# Designing a minibinder against a bacterial nucleotidyltransferase

The site on this bacterial nucleotidyltransferase family protein posed a mixed chemical problem. Exposed phenylalanines lay among acidic side chains on a helix, next to a strand edge and an arginine-bearing segment. A binder had to cover the greasy rings while accommodating the charges around them. All structures and binding effects described here came from computation, not experiment.

Target sequence: MKLTREYVLEQLEQHAEELRAFGVTRIGLFGSVARGEASEDSDLDFVIELKEYTSDAFFDTAFFLEDLFGCKVDIGTIRSIRPELKDQILSEAVYAETI

Starting binder: MKKKEKKKEEKKELEKKEKKLNIIPQAYKEVDKIAEKKGLSKDKKQFLAAKYLFEYHGGFFSLKEMFKEFPGVNKEKYKENKKEVNEIFKLLKQ

This is the structural model for those sequences.
């Protein structure tokens, strides 16, 4: 299934309460889907902020998103972005507005 | 001039990578004793080590990199083992 940026953002906003329950305070989509360059086999790439920086919050969010979208998900925290990637990721990230 | 700067930058990146690798064996070392005492499966030990690394060393930027180092952590195993591994992890924090 091919996912669009608009569909992904809509789904994040519809599930904002569940994301908040895991402790997510911000979530942004980046990578090929955000750029409109996705294929049917594209991963979803997210950057997140967490209220508490725990492994459970990280894994809960990741696996919830995989269930929601039915594809592989890669997430990272904004706090831990590798310096060499930071400007690119933050410049292309599109954030869900209701979280 | 530029060759020296690139070599210096490449050395810096190698040192960062070596530092990351050292914290993975350290994470396994820290959990090994309780994992053996509790008779944990390989998957549960890997999950415990991944939690230790995340909580005490800032983790990795991406989930994909985490799975490379801890292949026994996946969606199904996470759901299955989460409660037990979390209880054991509390013992590590004491």
């Amino acid at each position: 299934m091919k996912l669009t940026r608009e569909y992904v953002l809509e789904q994040l906003e519809q599930h904002a309460e569940e994301l908040r329950a895991f402790g997510v305070t911000r979530i942004g989509l980046f990578g090929s889907v955000a750029r409109g360059e996705a294929s049917e086999d594209s991963d979803l790439d997210f950057v997140i902020e967490l209220k508490e920086y725990t492994s459970d919050a990280f894994f809960d969010t990741a696996f919830f998103l995989e269930d929601l979208f039915g594809c592989k998900v890669d997430i990272g925290t904004i706090r831990s972005i590798r310096p060499e990637l930071k400007d690119q990721i933050l410049s292309e990230a599109v954030y869900a507005e209701t979280i | 001039m530029k060759k020296k700067e690139k070599k210096k930058e490449e050395k810096k990146e190698l040192e960062k990578k070596e530092k990351k690798l050292n914290i993975i064996p350290q994470a396994y070392k820290e959990v090994d004793k309780i994992a053996e005492k509790k008779g944990l499966s390989k998957d549960k030990k890997q999950f415990l080590a991944a939690k230790y690394l995340f909580e005490y060393h800032g983790g990795f930027f991406s989930l994909k990199e985490m799975f490379k180092e801890f292949p026994g952590v996946n969606k199904e195993k996470y759901k299955e083992n989460k409660k037990e591994v979390n209880e054991i992890f509390k013992l590590l924090k004491q």

Each step made one swap in the incumbent, the best design so far, and only improvements were carried forward.

## Step 1: Y78->H

Y78->H, in binder helix 4, was expected to hurt. Histidine still touched target F59 and F63 and hydrogen-bonded to D60, but no longer packed against that aspartate, and binder L63 lost target F58. The smaller ring probably filled the space less well.

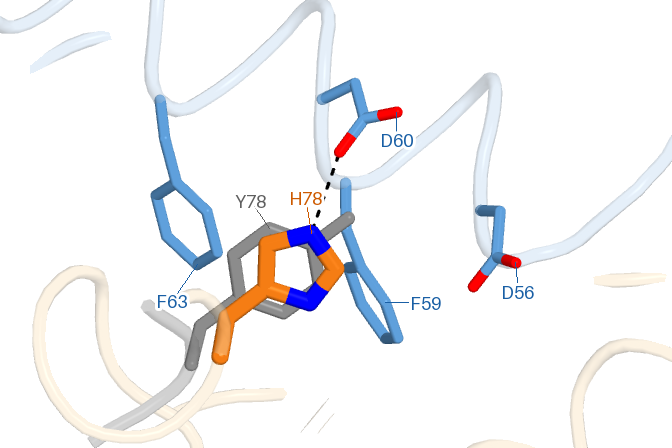
Y78->H, with the old side chain in gray, the new in orange, and target D56, F59, D60 and F63 in blue. Here and below, any dashes link polar atoms that lie close in one sampled model; the text counts only contacts that most of the models share.

## Step 2: K20->F

K20->F left predicted binding about the same. Neither residue at this helix 1 position held a target contact. Binder F61 came away from target I81 and I89 at no evident cost.

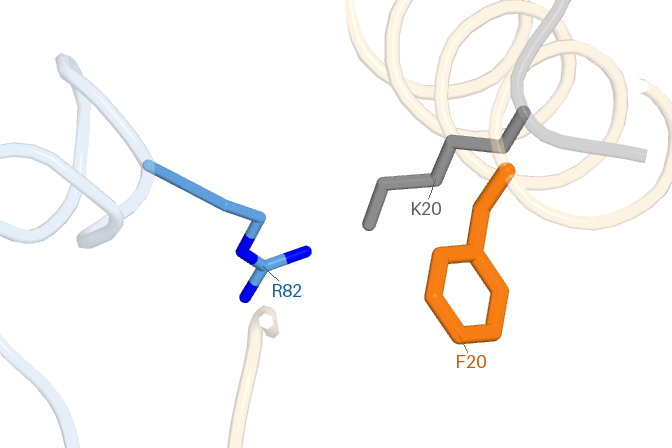
K20->F near target R82.

## Step 3: K79->G

Little change was expected from K79->G in helix 4. The lysine had no lasting target contact to lose, and glycine added none.

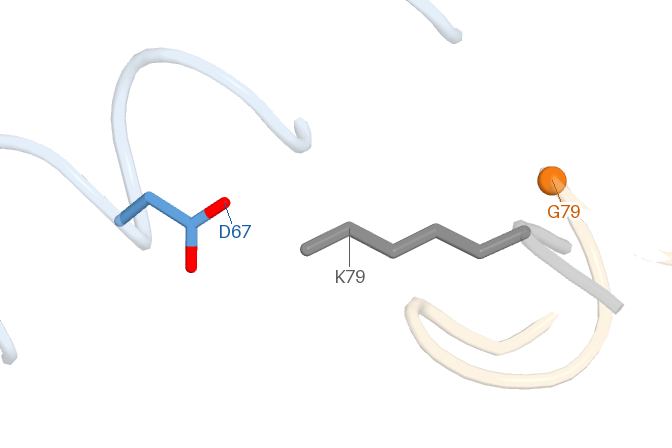
K79->G near target D67.

## Step 4: L63->I

L63->I, in helix 3, was predicted to be neutral. Isoleucine preserved the packing against target F58, F59 and A62 and the backbone hydrogen bonds to D74 and I75. It also packed against I75, and seemed an adequate substitute of equal size.

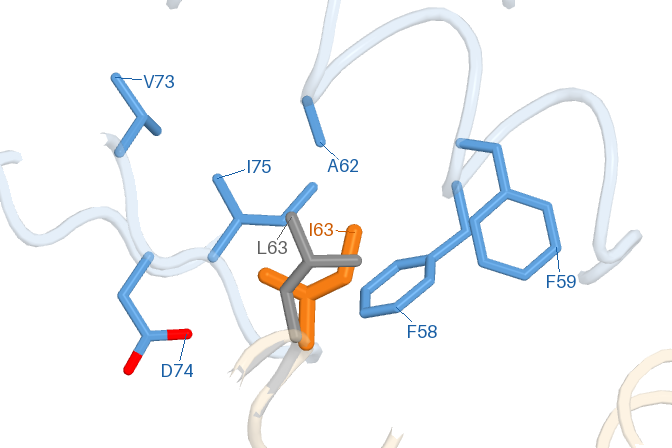
L63->I among target F58, F59, A62, D74 and I75.

## Step 5: E13->K

The charge reversal E13->K was expected neither to help nor to hurt. This helix 1 position made no stable target contact with either charge.

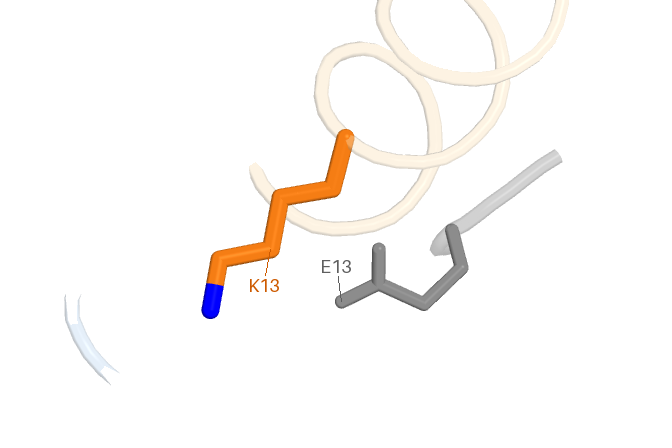
E13->K, with the old binder overlaid on the new pose and no target residue close enough to draw.

## Step 6: K51->E

In helix 2, K51->E was expected to hurt. Glutamate kept a hydrogen bond to target S55, but put a negative charge beside D56, where lysine had formed a salt bridge. Trading attraction for repulsion was the likely cause.

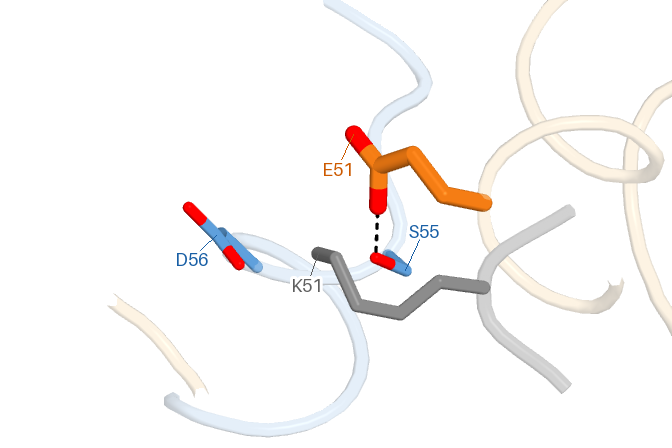
K51->E beside target S55 and D56.

## Step 7: N86->A

N86->A, in helix 4, made little difference to the prediction. Alanine gave up a hydrogen bond to target D56 and only grazed it, suggesting that this bond was dispensable.

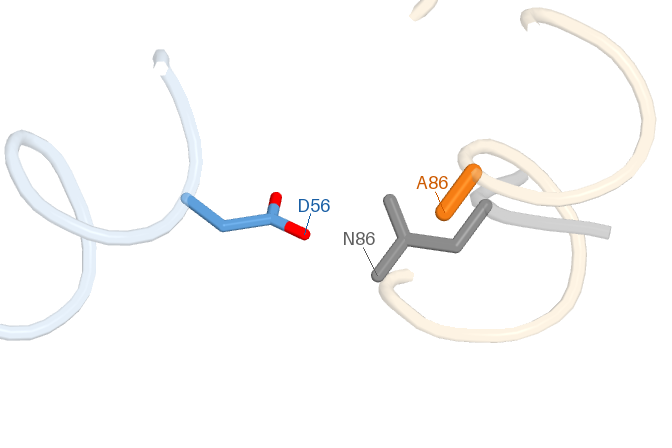
N86->A beside target D56.

## Step 8: K75->V

K75->V was a swap expected to hurt. Valine still rested against target F63 from helix 4, but the salt bridge to D67 was gone. That loss probably mattered, although packing also shifted elsewhere.

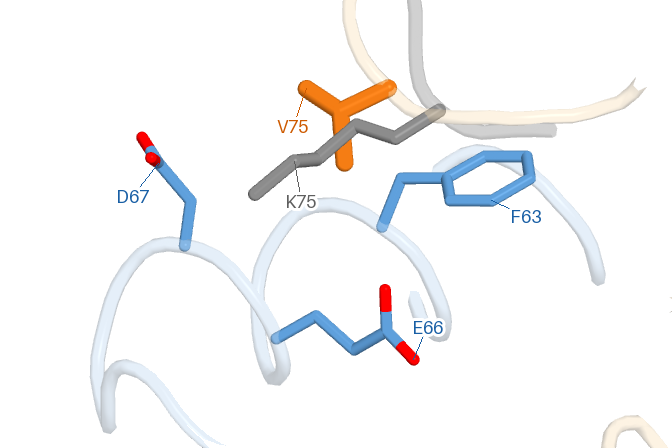
K75->V with target F63, E66 and D67.

## Step 9: G58->T

Predicted binding held level with G58->T, in the loop after helix 2. Glycine had brushed target S80, whereas threonine leaned on R79. Binder F61 meanwhile lost target I81 and I89.

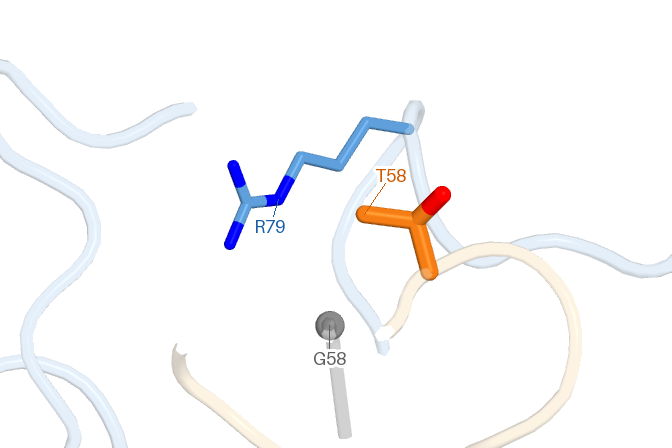
G58->T beside target R79.

## Step 10: K20->Q

K20->Q was expected to have little effect. Like lysine and phenylalanine at this position, glutamine found no steady partner on the target.

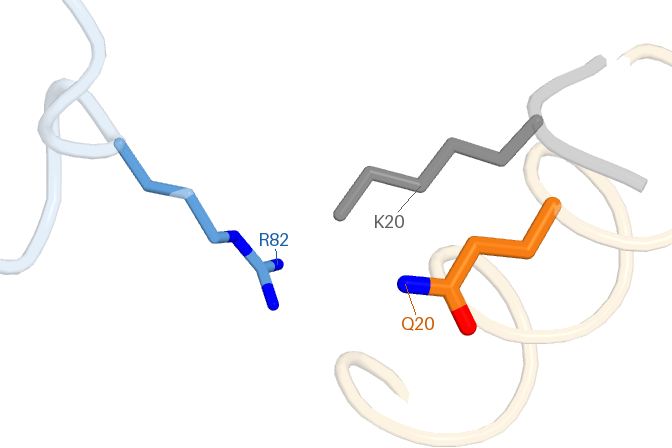
K20->Q near target R82.

## Step 11: G58->A

No real gain or loss was expected from G58->A. The alanine backbone hydrogen-bonded to target R79, and binder G59 bonded to target T77 and S80. Lost packing by binder F61 and M66 may have offset these gains, and the starting design remained the incumbent.

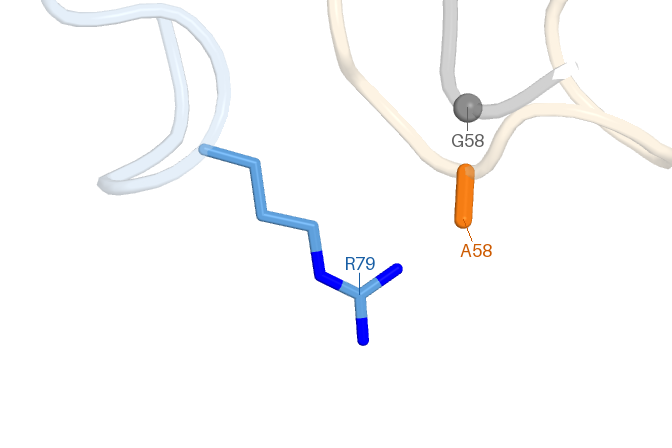
G58->A beside target R79.

## Step 12: E55->R

E55->R, in helix 2, was expected to help, and this design became the incumbent. Glutamate had hydrogen-bonded to target S55, while arginine held no steady contact. The binder shifted: its G59 gained backbone hydrogen bonds to target T77 and S80, its L63 reached target V73, and its F61 left target I81 and I89. The benefit may have come from this repositioning or from a better charge match to the acidic helix, since no direct arginine contact explained it.

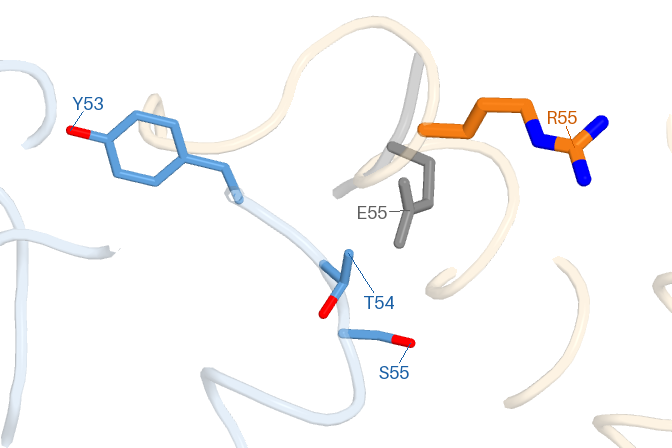
E55->R near target Y53, T54 and S55.

## Step 13: F54->Y

Adding a hydroxyl through F54->Y was expected to hurt the new incumbent. This helix 2 ring stayed against target T54, S55 and F58, but exchanged F59 for Y53. A wholly nonpolar ring perhaps suited the phenylalanine patch better.

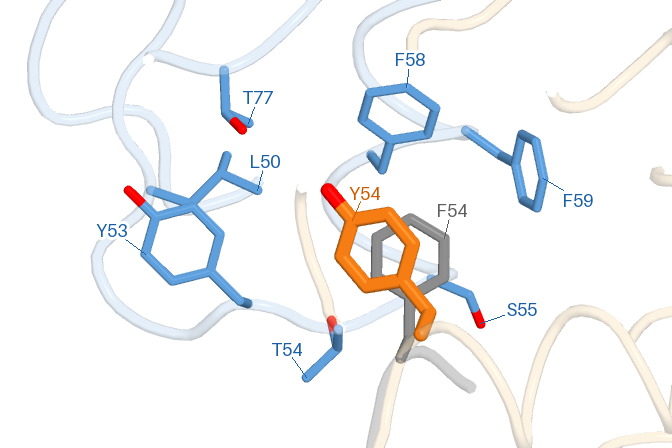
F54->Y among target Y53, T54, S55, F58 and F59.

## Step 14: K51->Y

K51->Y was expected to hurt severely. The hydrogen bond to target S55 and salt bridge to D56 gave way to packing against F58, and the binder adopted a different pose. Together with the glutamate swap, this suggested that the positive charge helped to anchor the binder.

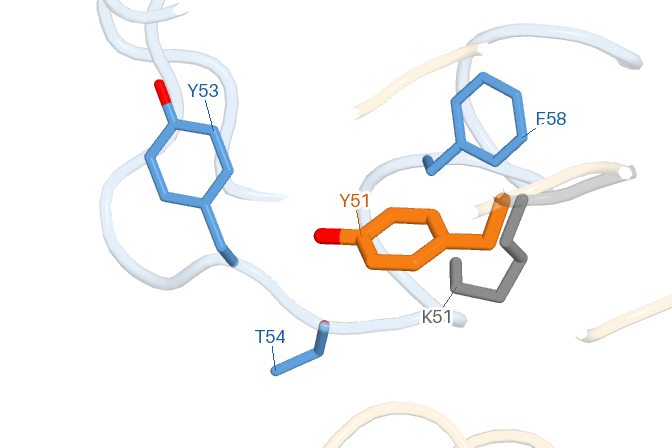
K51->Y with target Y53, T54 and F58, the old binder overlaid on the new pose.

## Step 15: G59->L

The loop swap G59->L was also expected to hurt. Leucine packed against target F58 and T77, but the glycine's backbone hydrogen bonds to T77 and S80 disappeared, as did one from binder G58 to target R79. Glycine probably allowed a close approach that a bulky side chain prevented.

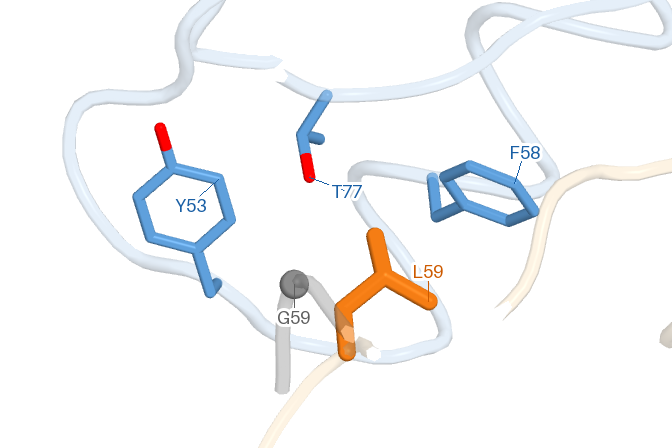
G59->L with target Y53, F58 and T77.

## Step 16: L63->V

Shortening the side chain with L63->V was expected to hurt. Valine retained the backbone bonds to target D74 and I75 and packed against I75, but lost packing against F59, V73 and D74. Because isoleucine had been tolerated, albeit in an earlier incumbent, reduced size seemed a likelier cause than branching.

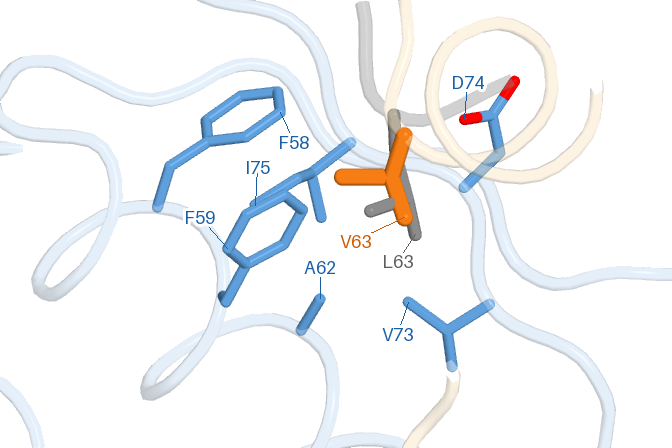
L63->V among target F58, F59, A62, V73, D74 and I75.

## Step 17: K16->F

K16->F was expected to help, and it joined E55->R in the incumbent. Lysine had made no lasting contact from helix 1, whereas phenylalanine lay against target S80, I81, R82 and P83. Nearby, binder E13 gained packing against target P83 and E84 and a hydrogen bond to the E84 backbone. The ring plausibly extended the interface by covering proline and the nonpolar parts of its neighbors.

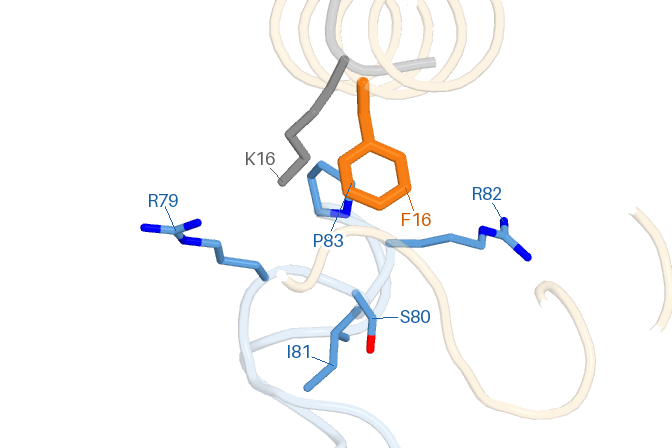
K16->F with target R79 through P83, the old binder overlaid on the new pose.

## Step 18: Y78->W

Enlarging the ring with Y78->W was expected to hurt. Tryptophan kept the packing against target F59 and F63 and the hydrogen bond to D60, and also reached D56, so the contacts did not explain the result. With histidine also disfavored, tyrosine may simply have fitted best.

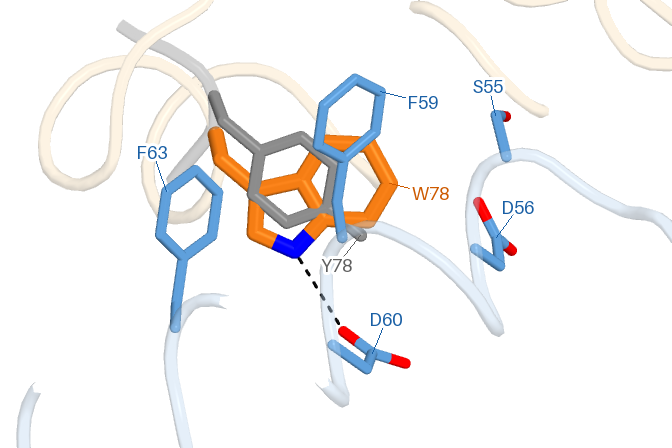
Y78->W among target D56, F59, D60 and F63.

## Step 19: F60->L

F60->L left expected binding essentially unchanged and was not kept. The loop phenylalanine had rested on target R79, while leucine only skimmed R79 and S80, and binder K12 lost target P83. These peripheral contacts apparently contributed little.

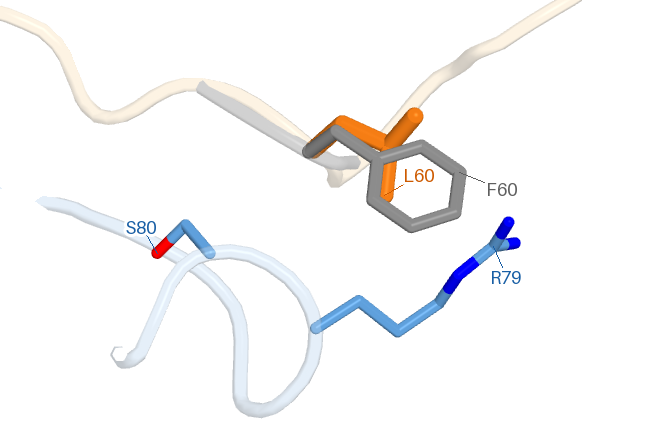
F60->L beside target R79 and S80.

## The design with E55->R and K16->F

The best design overall carried E55->R and K16->F, which together were expected to help greatly relative to the start. Its interface was predicted with confidence.

Final binder: MKKKEKKKEEKKELEFKEKKLNIIPQAYKEVDKIAEKKGLSKDKKQFLAAKYLFRYHGGFFSLKEMFKEFPGVNKEKYKENKKEVNEIFKLLKQ

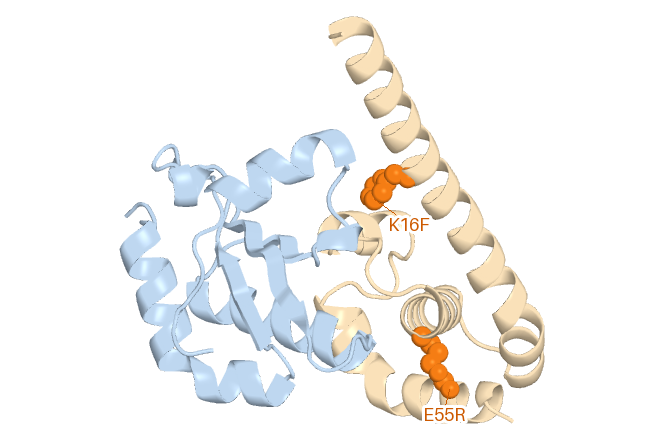
The final complex, with the target in pale blue, the binder in pale orange, and the side chains from E55->R and K16->F as orange spheres.

## What this target wanted from a binder

The predictions favored nonpolar cover for target F58, F59 and F63. On the binder, that meant phenylalanine at 54, leucine or isoleucine at 63 and tyrosine at 78, alongside the untested M66, F67 and V73. Around this core, they favored binder lysines at 51 and 75, paired with target D56 and D67, and arginine over glutamate at binder position 55. Toward the target's T77 to P83 stretch, they preferred binder glycine at 59 for backbone hydrogen bonds and phenylalanine at 16 for added packing.

The swaps tried at binder positions 13, 20, 58, 60, 79 and 86 made little predicted difference. The changes to avoid, by these predictions, were replacing the binder's lysines at 51 or 75, shrinking 63, adding a hydroxyl at 54, resizing the ring at 78 and putting bulk at 59.